Designing a nanobody against a response regulatory domain

The surface that the binder covered was formed mainly by two helical stretches of the target, one near each end of its chain, and it combined a hydrophobic patch with several acidic side chains. The target was a response regulatory domain-containing protein from Pseudomonadota, and the binder was a nanobody (VHH) of 115 residues.

Target sequence: MPIPAFLVEDSAVIRKNLIPTLAELAGVSVIAFAEGQADALEWLRSHDGQWQLVIVDLFLKEGSGLGIIAECKQKRPLAPVVVLTNYATADMRRRCLELGADAFFDKSSQLEEFFSYCEQHFVN

Starting binder sequence: QVQLQESGGGLVQAGGSLRLSCAASGSIVSKALITWYRQAPGKQREWVATMSRRGYTAYASSVEGRFTLSRDNAKNTVYLQMNSLKPEDTAVYYCNLLGRRGSYWGQGTQVTVSS

Folding the sequences together gives this model.
Amino acid sequence: MPIPAFLVEDSAVIRKNLIPTLAELAGVSVIAFAEGQADALEWLRSHDGQWQLVIVDLFLKEGSGLGIIAECKQKRPLAPVVVLTNYATADMRRRCLELGADAFFDKSSQLEEFFSYCEQHFVN
Amino acid sequence: QVQLQESGGGLVQAGGSLRLSCAASGSIVSKALITWYRQAPGKQREWVATMSRRGYTAYASSVEGRFTLSRDNAKNTVYLQMNSLKPEDTAVYYCNLLGRRGSYWGQGTQVTVSS
């Protein structure tokens, strides 16, 4: 049974590769996406109960992934929030984990670790 | 310690085929998440394909339908069958095996597709 996920990612190329890969490897169904913080929060608030996972990039065309993590963990503290970002500094990792992010991966060097995490946590 | 050796690269004309191999020195292939990456000169490393530990596969949109990832657990070897090759497939191809103790990388094998 697929896990309904919301994706916050502003690159269409990355979405084209990532969305089908999550379905094939991990049974994660990306049911919607947003390219910025305001659109993401609006969708998440108006579709409460329809999503079980958020995958979020920190640096977006509008706003920041940090605000998305904070609201998701405040509203749905048991729903996983996974960070996938190009700006995986030690400071950003610490801040995301303090806000309650469940995992943090560098898009440029840790895609295999992100896929492995998804397989281990969401398949079956 | 596990060592990986990629092989099977070379020069091929557009429309041709190559089969890349990644041989592991230990019994890790059946337990690992398997990923191929490629990197062309002056470009960022690009994800190509992944096989999950359960054997599900996914491919980058640029190669889907042309490339097939497989494994032979008895030989501890991973294969990437590359068909209908294009000049833009020219790159060094790297095999990654992610096991419980961490990642293992090969040294890469060059694929060159002439037009």

Every structure and every effect on binding described here came from computation, not from experiment. Residues are numbered sequentially along each chain, without an antibody numbering scheme.

At the start, the binder's L33, W47, T50, Y56 and A58 covered the patch made by the target's T21, L25, L111 and F115. Beside it, the binder's Y37 hydrogen-bonded to the target's E112, and the binder's R53 formed a salt bridge with the target's E119. Each new design was made from the best design so far and compared with it.

1. L33F with R101L was predicted to make the binder bind far worse. In CDR1, L33 had rested against the target's E112, F115 and S116, whereas phenylalanine exchanged E112 for E119. Some polar contacts formed elsewhere, but the binder's T50 left the target's F115, and its R53 lost a backbone hydrogen bond to E119. Position 101 in CDR3 made no lasting contact in either form. The larger ring may have unsettled its neighbours, although the two mutations were not tested separately.

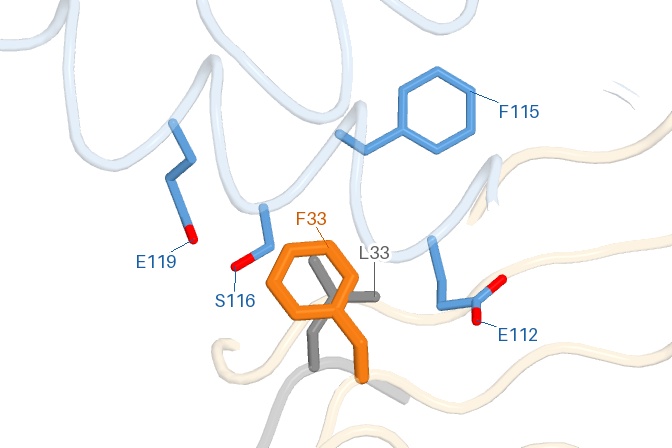
L33F beside the target's E112, F115, S116 and E119, with the old side chain gray, the new one orange and target residues blue. These views use one predicted model apiece and draw its polar contacts as dashes; the description keeps to bonds found in a majority of the models.

2. The N96D and L98G variant was expected to show much weaker binding than the starting design. In CDR3, N96 had lain against the target's E112, and L98 against E112 and E113. The variant could not be placed reliably on the target. Plausibly, aspartate was repelled by the glutamates, while glycine removed the side chain that had covered them.

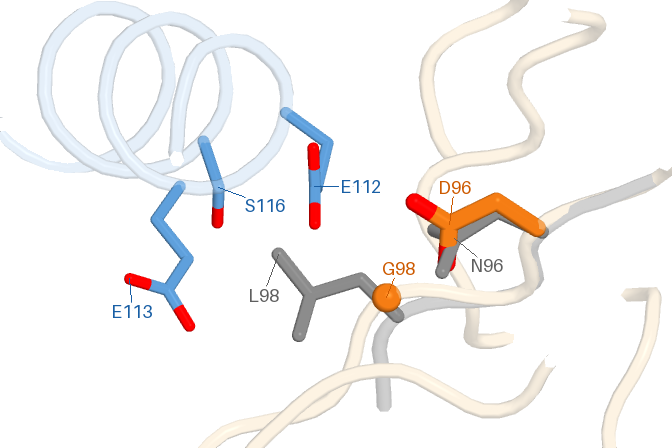
L98G and N96D laid onto the earlier design's pose, near the target's E112, E113 and S116.

3. For L33P with A58G, the computed result was a large loss. The binder's L33 had met the target's E112, F115 and S116, and A58 in CDR2 had met T21 and L25. No trustworthy pose emerged to show new contacts. Proline restricts the backbone and lacks an amide hydrogen, so it may have distorted this part of CDR1.

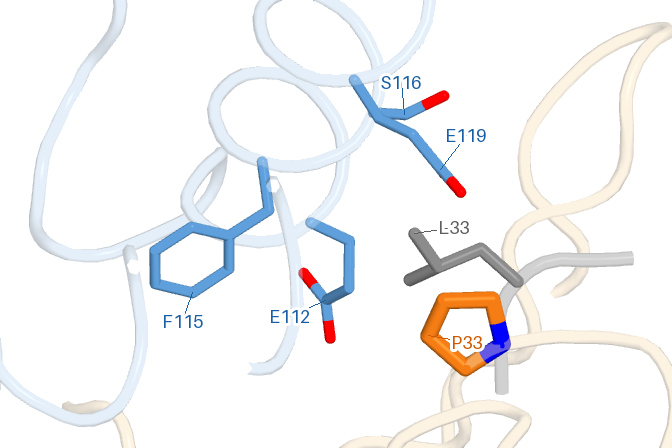
L33P with the target's E112, F115, S116 and E119.

4. Looking at R53T with L98M, the predicted verdict was strongly unfavorable. R53 in CDR2 had hydrogen-bonded to the target's S116 and held E119 through both its backbone and a salt bridge. The variant's placement was uncertain, but short, neutral threonine could not have supplied that charge pair. Flexible methionine may also have fitted the target's E112 and E113 less well than leucine.

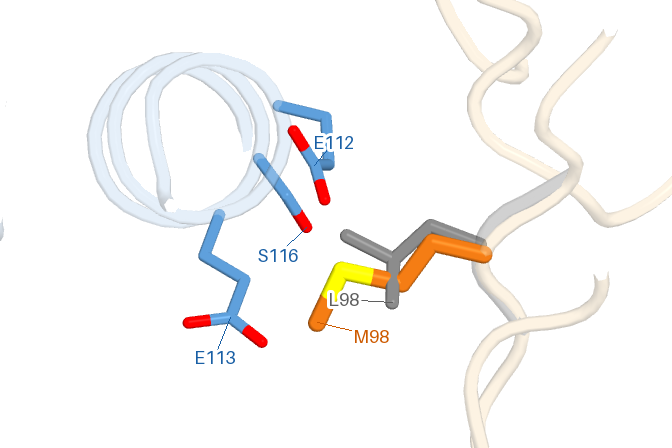
L98M laid onto the earlier design's pose, beside the target's E112, E113 and S116.

5. K31R with Y56R rendered the binder far more potent in predicted binding. In CDR2, Y56 had leaned on the target's L25. Arginine kept that contact, extended it to E24 and formed a salt bridge with that glutamate. Its long hydrocarbon stem and charged tip seem well suited to a place where a leucine adjoins an acid. Position 31 in CDR1 had no persistent contact before or after, so Y56R was the likelier cause, though it was not isolated. Both mutations were carried forward.

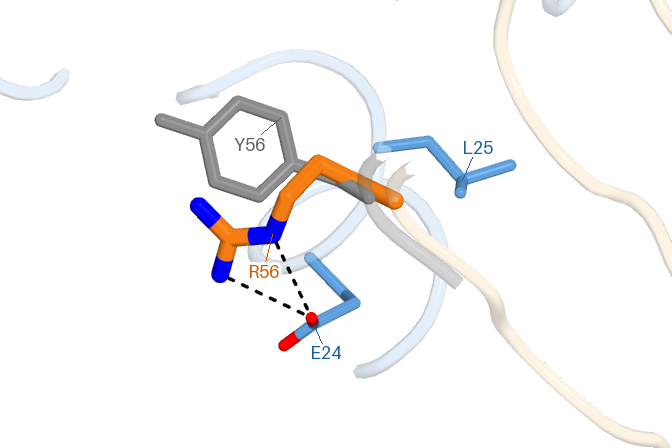
Y56R beside the target's E24 and L25.

6. According to the model, R54T with L98T likely diminished binding greatly. In the best design so far, R54 of CDR2 lay against the target's E119 and V123, with a salt bridge and a backbone hydrogen bond to E119. T54 only grazed E119, and the binder's S52 lost its hydrogen bond to that residue. T98 merely brushed the target's E112 and S116. Both threonines were probably too short to do the old jobs.

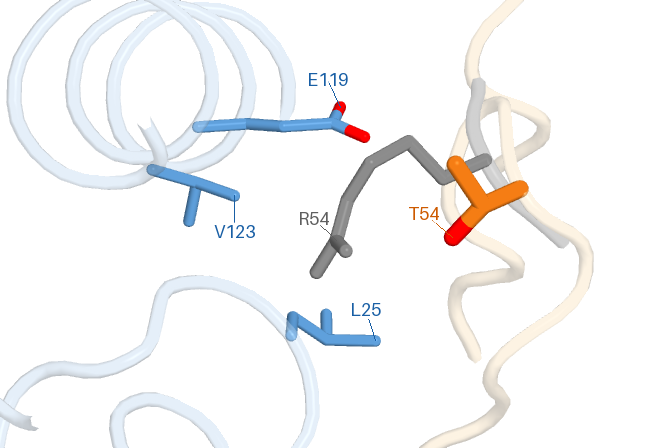
R54T with the target's L25, E119 and V123.

7. R56N with L98N was predicted to make the nanobody bind much worse. N56 hydrogen-bonded to the backbone of the target's E24, but gave up the salt bridge and the contact with L25. N98 hydrogen-bonded to the target's S116 instead of covering E112 and E113. The new hydrogen bonds apparently did not repay the loss of charge pairing and close packing.

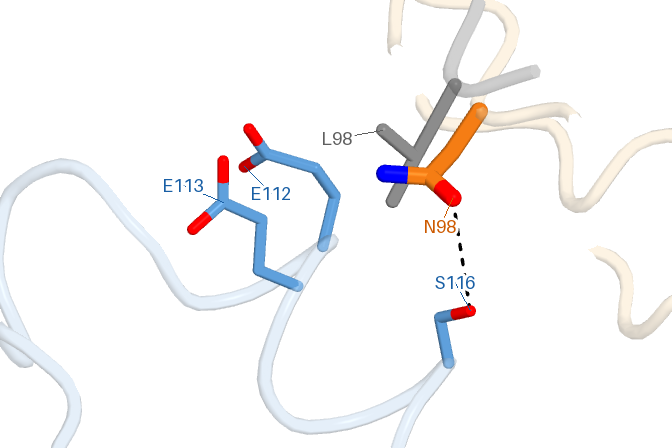
L98N with the target's E112, E113 and S116.

8. The S52G and L98A variant was expected to bind far more weakly than the best design so far. Glycine removed the hydroxyl of S52, a CDR2 residue that had hydrogen-bonded to the target's E119. Alanine removed most of the side chain that had reached the target's E112 and E113. Either loss could have mattered, and there was no dependable pose to help distinguish them.

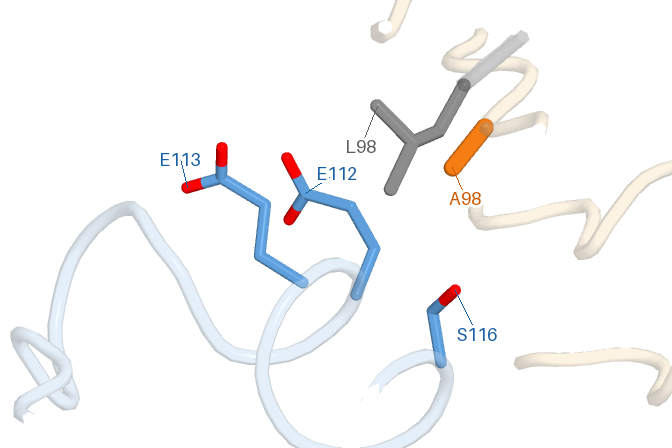
L98A with the target's E112, E113 and S116.

9. The computed call for R100G with S103P was a loss. Neither CDR3 position held a steady contact with the target before or after, so the contacts did not explain the result. Glycine loosens a backbone and proline constrains it, which made an indirect effect on loop shape one possibility.

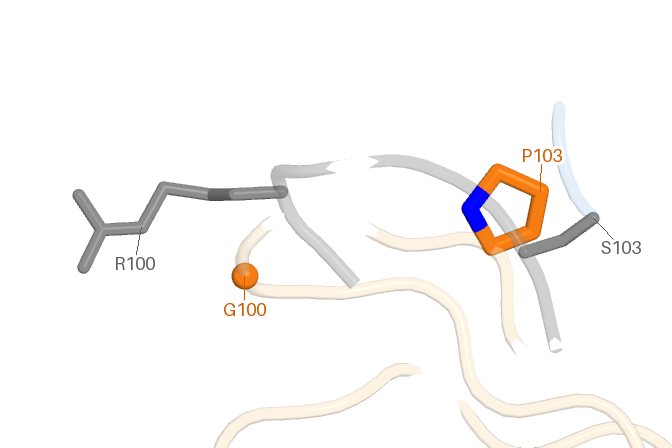
S103P and R100G, with no target residue close enough to be drawn.

10. For T35H with R56Y, the modelled verdict on binding was highly unfavorable. T35 in CDR1 had only skimmed the target's E112, and restoring tyrosine at the binder's position 56 removed the charge that paired with the target's E24. The variant found no reliable pose. Since the starting design had been placed with Y56, the bulkier histidine may have added a problem of its own.

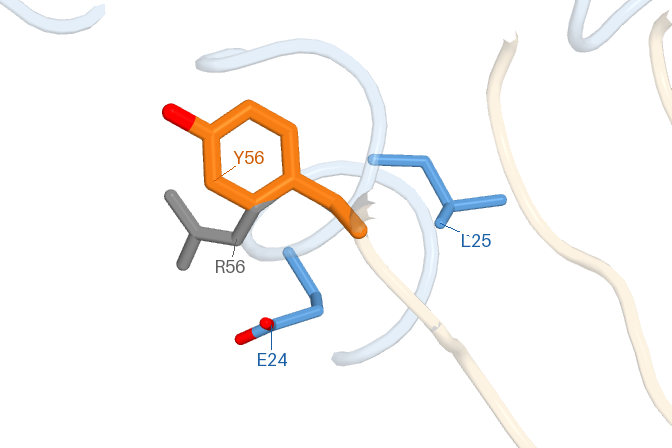
R56Y laid onto the earlier design's pose, beside the target's E24 and L25.

11. T35D with L98R left the binder about as potent as before in predicted binding. The pose, however, changed. Both positions left the target's E112: R98 lay against the target's I3 and Q52, and D35 lightly touched its Q52 and R76. The tie therefore said little about whether the original site tolerated these residues, and neither mutation was kept.

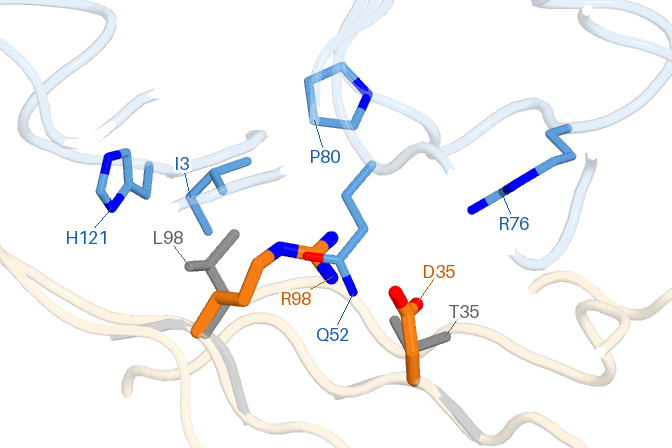
L98R and T35D, with the old binder laid onto the new pose, near the target's I3, Q52, R76, P80 and H121.

12. From what the model said, T57I with A58G likely enhanced binding. In CDR2, position 57 made only glancing contact with the target's E24 and L25 in either form. A58 had pressed on the target's T21, E24 and L25, whereas glycine just brushed T21 and L25. Elsewhere, the binder's framework residue R45 gained a hydrogen bond to the backbone of the target's S109. The binder may have settled a little differently, but the local contacts offered no clear explanation. Both mutations were carried forward, joining K31R and Y56R.

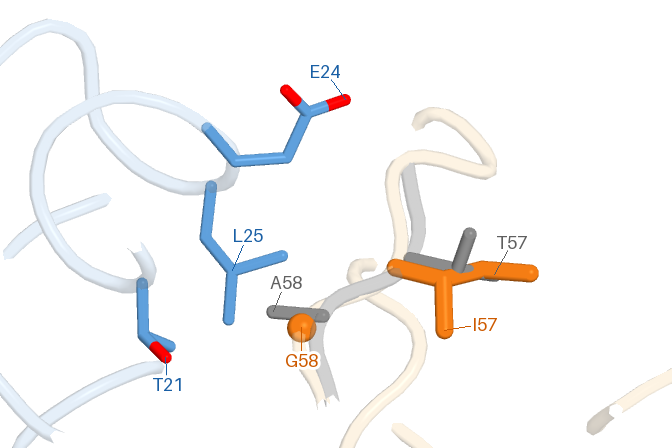
A58G and T57I with the target's T21, E24 and L25.

13. Y59N with L98R was predicted to make binding far worse. Position 59 in CDR2 stayed in faint contact with the target's T21. R98 formed a salt bridge with the target's E113 but no longer covered E112, and the binder's R45 lost its hydrogen bond to S109. A new charge pair was thus no guarantee of improvement, perhaps because leucine's fit across both glutamates was worth more.

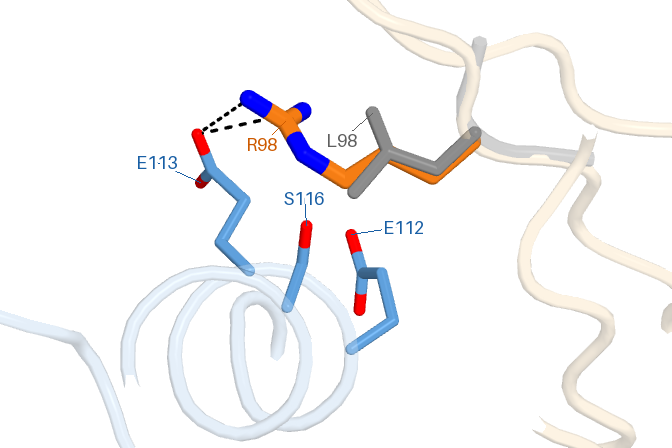
L98R with the target's E112, E113 and S116.

14. The R56Q and R100Y variant was expected to show weaker binding than the best design so far. It adopted a different pose, in which Q56 rested on the target's L78 and Y100, at a position previously without steady contact, grazed the target's Q120. Neutral glutamine could not keep the salt bridge to the target's E24, which may have helped to dislodge the binder.

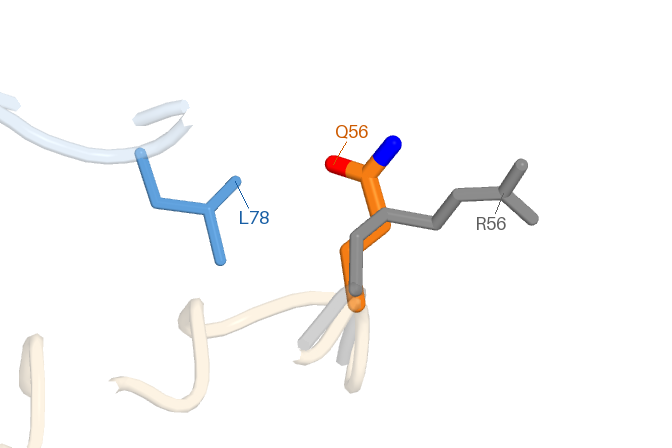
R56Q, with the old binder laid onto the new pose, beside the target's L78.

15. The predicted call for N96D with L98I was a large loss. The original residues had covered the target's E112 and E113, and the variant could not be positioned with confidence. This echoed design 2, even though position 98 now kept its size and hydrophobicity. Repulsion between D96 and the target's E112 was a reasonable suspicion, but isoleucine's different branching could also have contributed.

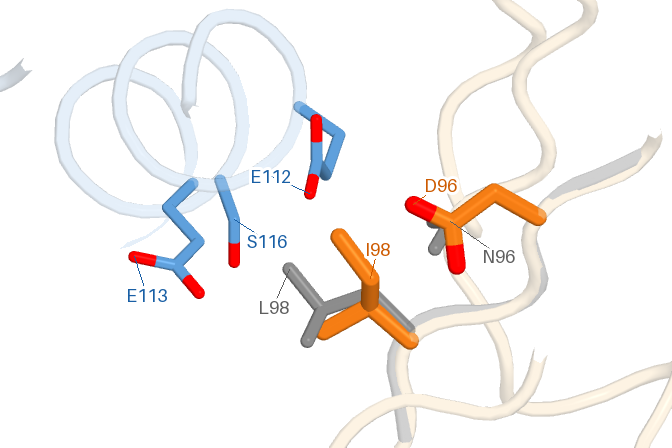
L98I and N96D laid onto the earlier design's pose, near the target's E112, E113 and S116.

16. Looking at T35L with T50I, the computed verdict was strongly unfavorable. L35 made fuller contact than threonine had, reaching the target's L111 and E112, while I50 in CDR2 kept the contacts with the target's L25 and F115. The binder's S103 and W105 also gained contacts. However, its Y37 shifted toward the target's L111, losing its packing against E112 and its hydrogen bond to that residue's backbone, and its R45 lost the bond to S109. The added bulk may have displaced interactions more valuable than those it created.

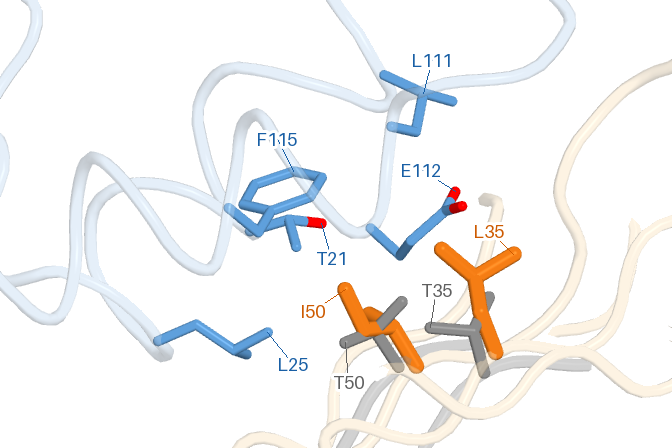
T50I and T35L with the target's T21, L25, L111, E112 and F115.

The best design overall was design 12, which carried K31R, Y56R, T57I and A58G. It was predicted to bind far better than the starting design, and its interface was modelled with confidence.

Final binder sequence: QVQLQESGGGLVQAGGSLRLSCAASGSIVSRALITWYRQAPGKQREWVATMSRRGRIGYASSVEGRFTLSRDNAKNTVYLQMNSLKPEDTAVYYCNLLGRRGSYWGQGTQVTVSS

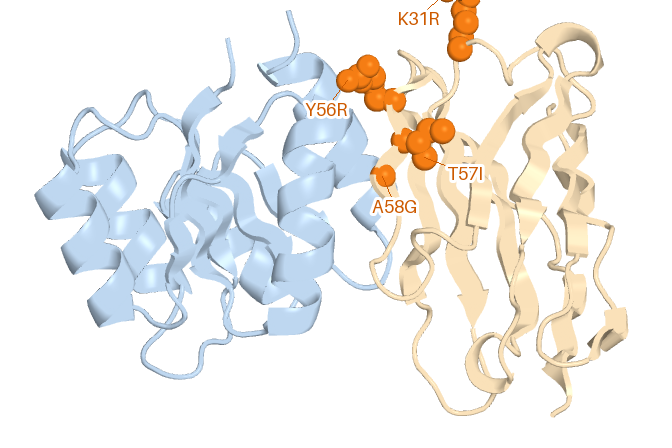
The whole final complex, with the target pale blue, the binder pale orange and the side chains that differ from the start shown as orange spheres.

Against this target, the predictions favored a binder that covered the hydrophobic patch and paired arginines with the acids at its rim. The binder's L33, W47 and T50 supplied the cover around the target's F115. Its R56 paired with the target's E24 while lying on L25, and its S52, R53 and R54 converged on E119. Its neutral N96 and hydrophobic L98 lay over the target's E112, with L98 also reaching E113. The framework residues Y37, R45 and S61, never mutated, added hydrogen bonds, and I57 with G58 was favored as a pair.

The predictions disfavored designs that replaced the binder's arginines at 53, 54 or 56, put aspartate at 96, put phenylalanine or proline at 33, or added bulk at 35. Every design that replaced L98 fared far worse, apart from one that tied in a different pose. Because mutations always came in pairs, these preferences for single positions remain inferences. Together they favored keeping the close fit around the target's E112 and F115, and adding positive charge where it could reach a glutamate without giving up existing packing.